# A nanobody against bacterial thioredoxin

The starting design was a nanobody that laid its CDR3 loop, and the framework face beside it, against a bacterial thioredoxin. All structures and binding outcomes here were estimated by computation, and none has been measured.

Target sequence: MGSSHVIEVNDLNFAQEVLQTDTPVLVDFSASWCAPCKRLAPIVDEIAAETAGEVKVVKLDVDASPEAAQRFGIRGLPTVVAFQKGEPVGRHVGLTNKKTLLALLGR

Starting nanobody: QVQLQESGGGLVQAGGSLRLSCAASGISIAGNEIAWYRQTPGKQRERIAIIAIDGIIRYVDSVKGRFTISRDDAKNTMYLQMNSLIPEDTAVYYCNLAIFLGDMVLYFWGRGTQVTVSS

Folding the sequences together gives this model.
Amino acid sequence: MGSSHVIEVNDLNFAQEVLQTDTPVLVDFSASWCAPCKRLAPIVDEIAAETAGEVKVVKLDVDASPEAAQRFGIRGLPTVVAFQKGEPVGRHVGLTNKKTLLALLGR
Amino acid sequence: QVQLQESGGGLVQAGGSLRLSCAASGISIAGNEIAWYRQTPGKQRERIAIIAIDGIIRYVDSVKGRFTISRDDAKNTMYLQMNSLIPEDTAVYYCNLAIFLGDMVLYFWGRGTQVTVSS
Repeated sequence: MGSSHVIEVNDLNFAQEVLQTDTPVLVDFSASWCAPCKRLAPIVDEIAAETAGEVKVVKLDVDASPEAAQRFGIRGLPTVVAFQKGEPVGRHVGLTNKKTLLALLGR
Repeated sequence: QVQLQESGGGLVQAGGSLRLSCAASGISIAGNEIAWYRQTPGKQRERIAIIAIDGIIRYVDSVKGRFTISRDDAKNTMYLQMNSLIPEDTAVYYCNLAIFLGDMVLYFWGRGTQVTVSS
């Protein structure tokens, strides 16, 4: 069951969905071939469901959208970056748990 | 200071062949996954050939039988032999190295080399 709360973004709408909003955003930089990314996905889905209306949770495929990944220096996958008011405010590289990801936003 | 450097691209007539090379420095390709991708303007970057960490080689259907991925670990270089080229093969070609570290994957791209196949 894919989460309807996780928004898929790409290089064409990254600025609009992530940078041009007052809502805090978690961006999951991922790739379909990345095994630890697949293991992180259900944790990201849970965060999206639990924080609906308060945090926008998005996923970006680095193969499909290399420009956003390059802009934010993504070299390891998965990488989750937290944004507030268009600025990155935290990041975590690698598989992790829900508590660590929520902490990127001060939660 | 990991670098991947592609070479061997260029202009070729349909039906022709090219061999792309990708030399790695700052890191060994031995024992790691290597791949070639390509990208045409307005489309997603596509992984077209891979030698997986277990040694299994896979190709997308559009290049099977025409392209061959290989590696020379002693030279720290990966290759893509491209035969029977068609105009649809026109793209920027990128080499890729992926290093699986359990809880994360580190990946590195080359800068890309243009292949243009004229009809």

Numbering runs sequentially along each chain, without an antibody scheme. In CDR3, D103, V105 and Y107 made main-chain hydrogen bonds with the backbone of target L95, L77 and R75, respectively. Target W33 lay against binder R47, A98, F100 and V105 and was hydrogen-bonded to binder Y37. Framework residues Y37, Q44 and R45 rested on target D63, A64 and P66.

Each trial mutated the best design so far, the incumbent, and was compared with it.

## Trial 1: F100H+D103R

According to the structural model, F100H+D103R increased binding. Binder H100 only grazed target W33, where the phenylalanine had packed. R103 kept the aspartate's contacts with target L95 and added a hydrogen bond to its backbone. That bond may have helped, but neither mutation was tested alone. Both were carried forward.

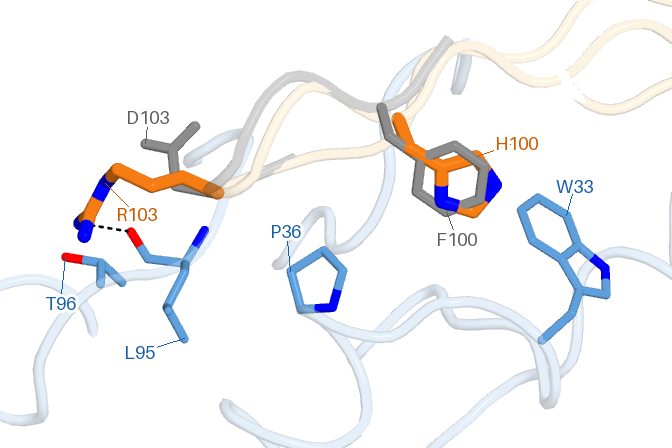
D103R and F100H near target W33, P36 and L95, with old side chains gray, new ones orange and target residues blue. Here and below, any dashes link polar atoms that lie close in one sampled model; a bond that most other predictions lack is treated as absent in the text.

## Trial 2: R103Y+L106D

With R103Y+L106D in place, predicted binding fell sharply. Binder Y103 retained only the main-chain pairing with target L95. D106 packed against target R75, which the leucine had merely brushed, and binder M104 reached target G76, but binder Y107 lost its contact with target V62 and its hydrogen bond to I74. The losses apparently outweighed the gains, and the incumbent stayed.

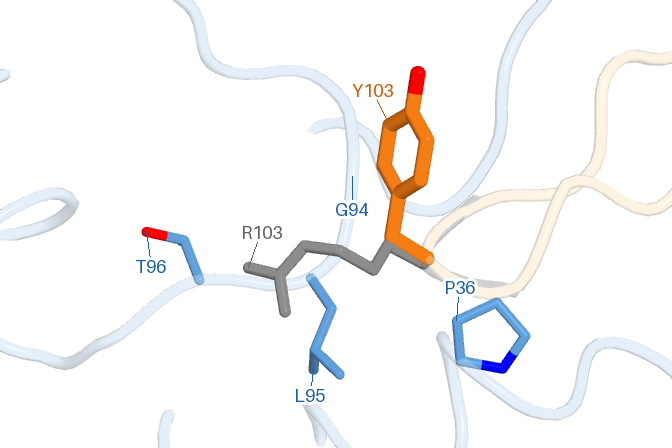
R103Y beside target P36, G94, L95 and T96.

## Trial 3: A98I+V105P

A98I+V105P made modelled binding much weaker. In the incumbent both positions touched target W33, but the variant could not be placed reliably. Proline lacks the amide hydrogen used in backbone pairing, so it may have broken the link to target L77, while isoleucine may have crowded the tryptophan.

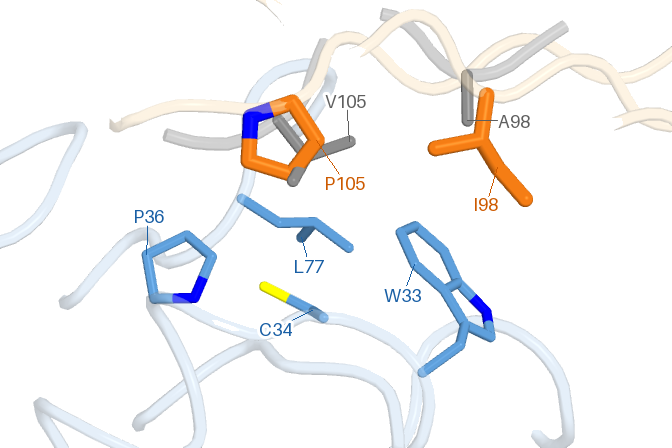
V105P and A98I with target W33, C34, P36 and L77.

## Trial 4: L106Y+Y107D

For the L106Y+Y107D variant, the computed affinity declined steeply, and no dependable pose emerged. Binder L106 had been peripheral, whereas the incumbent's Y107 lay against target W33, V62, I74, R75 and L77. A short, charged aspartate would probably suit that largely nonpolar patch poorly, though the pair cannot be separated.

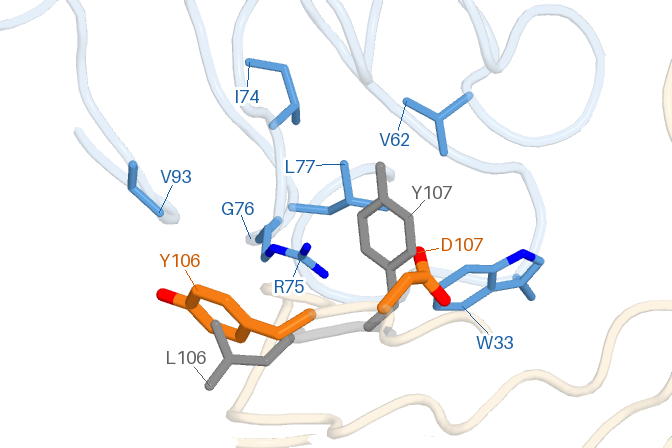
Y107D and L106Y, laid onto the incumbent's pose, near target W33, V62, R75 and L77.

## Trial 5: V105I+F108M

In the model, V105I+F108M decreased binding. Binder I105 kept the valine's contacts with target W33, P36 and L77 and also reached C34. M108 gave up the phenylalanine's faint contact with target R75. These small differences do not readily explain the decline.

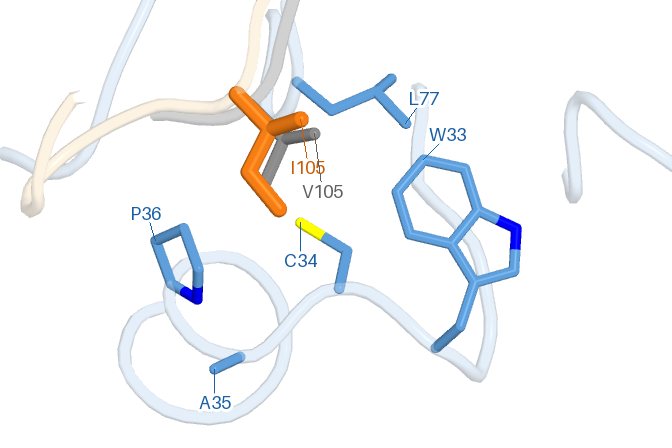
V105I among target W33, C34, P36 and L77.

## Trial 6: Y107R

With Y107R in place, predicted binding dropped a long way. The arginine formed a salt bridge with target D63, still touched W33 and L77, and kept the backbone pairing with R75. However, it lost the tyrosine's packing against target V62, I74 and R75, and the hydrogen bond to I74. Stripping water from a charged group is costly, and the salt bridge presumably did not repay that cost here.

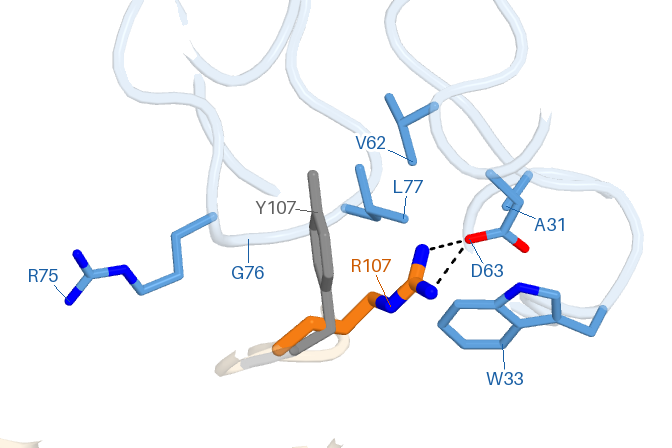
Y107R with target W33, V62, D63, R75 and L77.

## Trial 7: V105L+Y107Q

V105L+Y107Q made computed binding far weaker. The nanobody shifted, and neither new residue held a stable contact, so the backbone pairings with target L77 and R75 were gone. Leucine's different shape at binder position 105, glutamine's polarity at 107, or both could have unseated the loop.

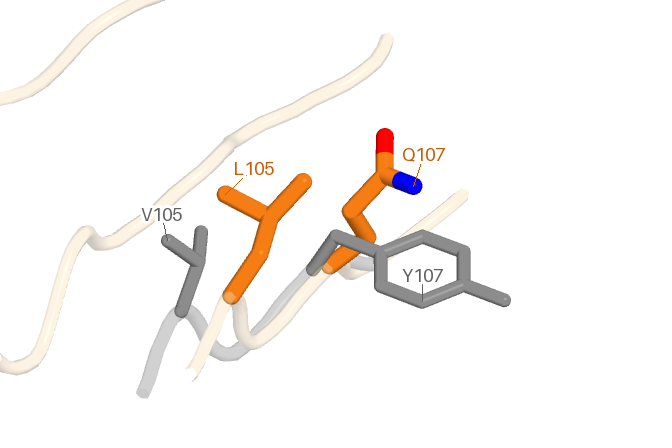
Y107Q and V105L, with the old binder laid onto the new pose and no target residue near enough to draw.

## Trial 8: L106D

For the L106D variant, the predicted affinity declined. The aspartate replaced glancing contacts with a salt bridge to target R75, but neighbouring binder Y107 lost its packing on R75 and its hydrogen bond to target I74. The new ion pair seems to have come at its neighbour's expense. The decline was milder than in trial 2, suggesting that R103Y had done additional harm there.

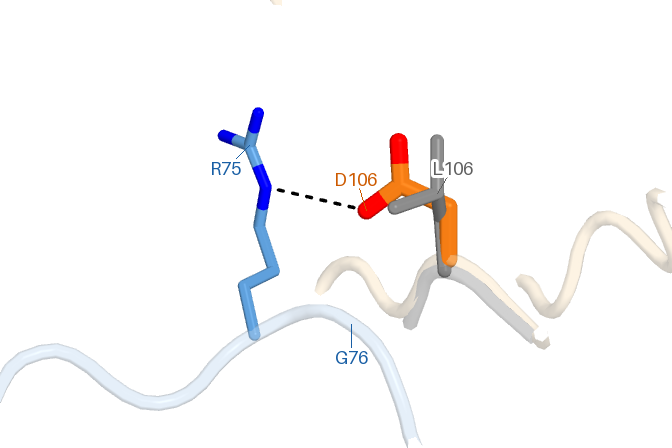
L106D beside target R75 and G76.

## Trial 9: V105P+F108Y

According to the model, V105P+F108Y greatly decreased binding, leaving no trustworthy pose. Binder F108 had only skimmed target R75, while V105 had packed on W33 and P36 and paired with L77. Proline was the likelier cause, as it was shared with trial 3, but it was never tried alone.

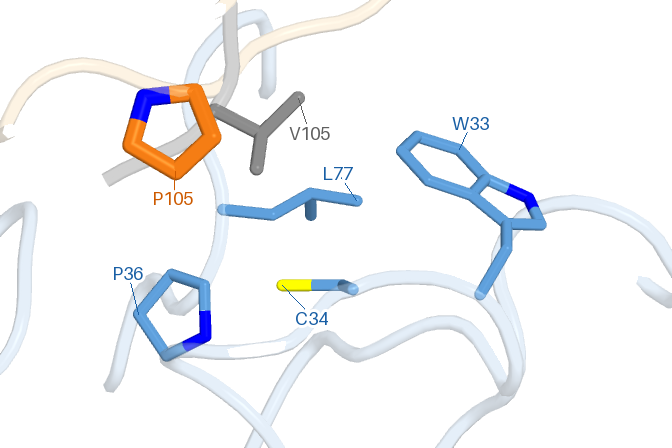
V105P, laid onto the incumbent's pose, with target W33, C34, P36 and L77.

## Trial 10: A98W+Y107K

With A98W+Y107K in place, expected binding fell heavily. The variant's placement was too uncertain to read contacts from. Tryptophan added considerable bulk where binder A98 had met target W33, and lysine brought a charge to the tyrosine's mostly nonpolar site. Either could have been enough.

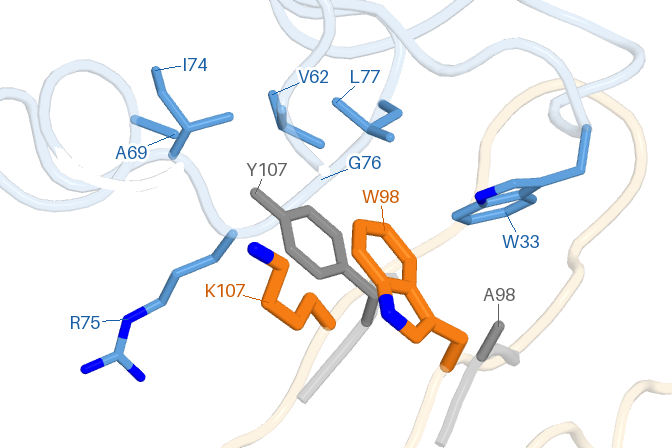
Y107K and A98W near target W33, V62, I74 and L77.

## Trial 11: R103E+L106F

R103E+L106F made predicted binding much weaker. Binder E103 kept the packing and main-chain pairing with target L95 but lacked the arginine's additional hydrogen bond. F106 lay against target R75 and G76 more fully than leucine had. The contacts do not account for so large a drop, and the design from trial 1 remained the incumbent.

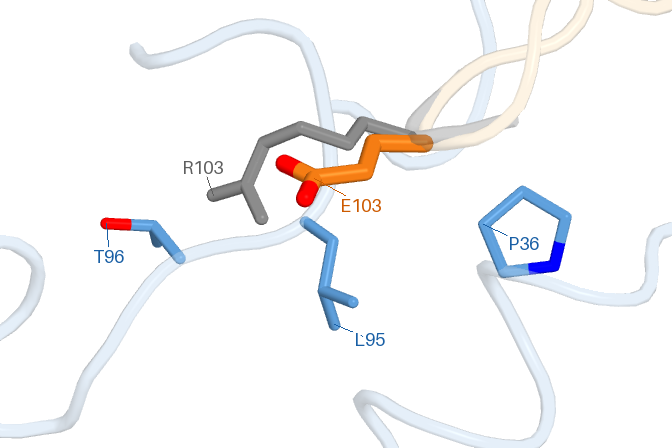
R103E beside target P36, L95 and T96.

## Trial 12: Y107L

For the Y107L variant, the modelled affinity improved. Leucine kept the packing on target W33 and L77 and the backbone pairing with R75, while giving up the tyrosine's other contacts. Meanwhile, framework R45 gained hydrogen bonds to the backbone of target V62 and D63. A smaller side chain that was still hydrophobic may have let the framework settle more closely. Arginine had kept those same local contacts in trial 6, which points to side-chain chemistry as the difference. Y107L joined the incumbent.

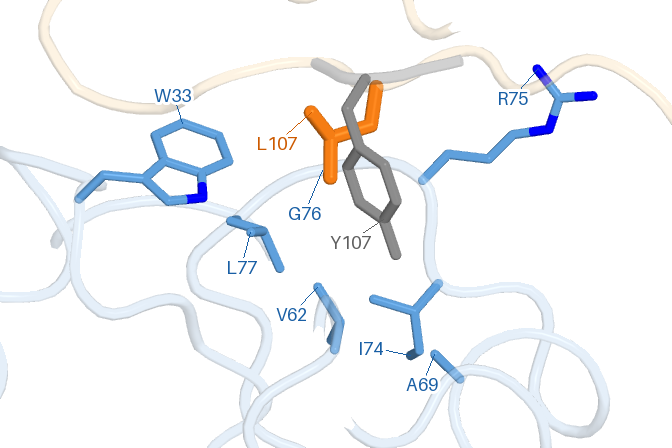
Y107L among target W33, V62, I74, R75 and L77.

## Trial 13: I53P+R103D

In the structural model, I53P+R103D left binding essentially unaffected. Binder position 53, in CDR2, made no lasting target contact with either side chain. Restoring aspartate at 103 removed the arginine's extra hydrogen bond but preserved the packing and pairing with target L95. Unless the proline compensated, neither that bond nor a positive charge was essential, which cautions against explaining trials 1 and 11 by charge alone. The incumbent kept I53 and R103.

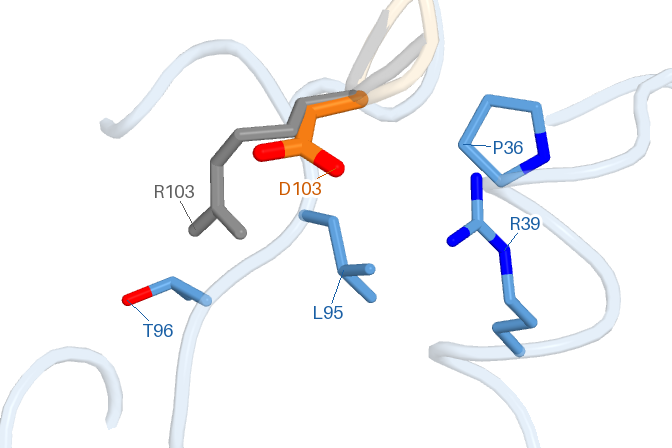
R103D with target P36, R39, L95 and T96.

## Trial 14: G102A+L107F

With G102A+L107F in place, computed binding fell. Binder A102, like the glycine, only brushed target P36 and R39. F107 kept the backbone pairing and lay against target I74, R75, G76 and L77, but no longer touched W33. Losing the tryptophan may have mattered, although replacing glycine could also have strained the loop.

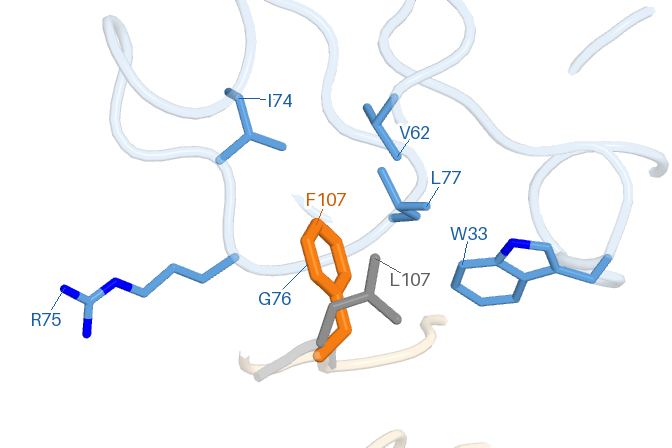
L107F near target W33, I74, R75, G76 and L77.

## Trial 15: R58T+M104I

R58T+M104I made predicted binding stronger. Binder M104 had rested on target V93, and isoleucine extended that contact to G76 and G94. Glycines leave their backbone exposed, so a compact, branched side chain can approach closely. Position 58, in CDR2, had no persistent target contact before or after, making M104I the more plausible contributor, though it was not isolated. Both mutations were carried forward.

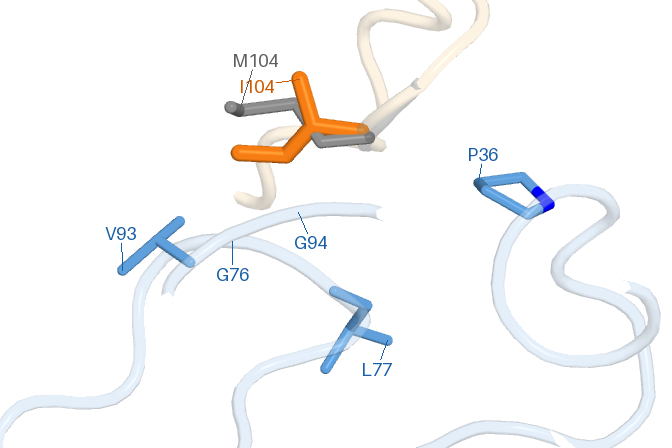
M104I with target G76, L77, V93 and G94.

## Trial 16: L106V+L107A

For the L106V+L107A variant, the expected affinity declined sharply. Binder V106 packed against target R75, but A107 scarcely reached W33 and R75 and lost both the L77 contact and the backbone pairing. Binder Y37 and A98 gained contacts with target W33, while binder R45 lost its bond to target V62, and I104 its contact with target G94. Alanine was probably too small to fill the leucine's place, and the incumbent stayed.

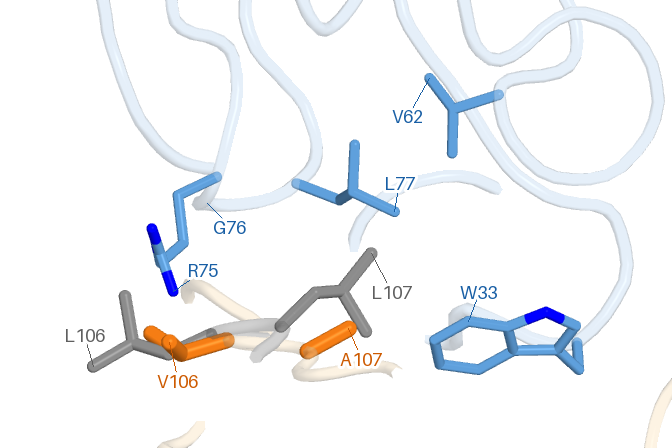
L107A and L106V near target W33, R75, G76 and L77.

## The final design

The best design came from trial 15 and carried R58T+F100H+D103R+M104I+Y107L. It was predicted to bind far better than the starting nanobody, with a confidently modelled interface.

Final sequence: QVQLQESGGGLVQAGGSLRLSCAASGISIAGNEIAWYRQTPGKQRERIAIIAIDGIITYVDSVKGRFTISRDDAKNTMYLQMNSLIPEDTAVYYCNLAIHLGRIVLLFWGRGTQVTVSS

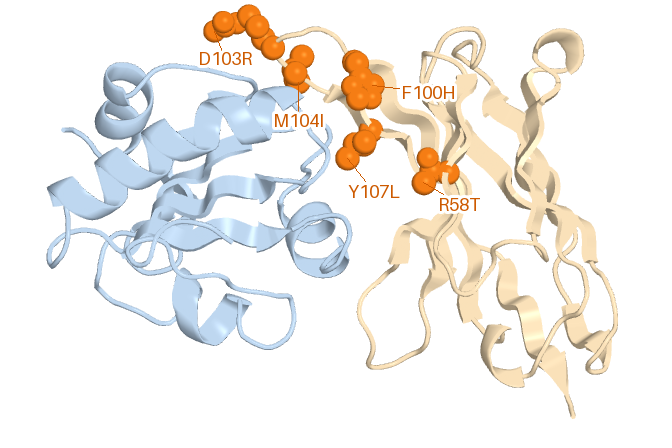
The final complex, with the target pale blue, the binder pale orange and side chains that differ from the start as orange spheres.

## What this target wants from a binder

The predictions favored a CDR3 whose backbone at positions 103, 105 and 107 paired with target L95, L77 and R75, supported by moderately sized hydrophobic side chains. Valine at binder 105 fitted against target W33 and P36, and every variant replacing it fared worse, though each carried another mutation. Leucine at 107, against target W33 and L77, was the only gain traced to a single mutation. Isoleucine at 104 appeared to suit the surface formed by target G76, V93 and G94, and position 103 accepted arginine or aspartate, both packing on target L95.

Around that core, the favored design held target W33 with binder R47 and H100, and covered target V62, D63, A64 and P66 with framework Y37, Q44 and R45.

The predictions disfavored arginine at binder 107 and aspartate at 106, even though each made a salt bridge. Paired mutations also argued, less directly, against other charged residues, glutamine, alanine or phenylalanine at 107, proline at 105, tyrosine or glutamate at 103, and bulk at 98. Overall, they favored preserving the backbone pairing and a close nonpolar fit beside target W33 over adding contacts for their own sake.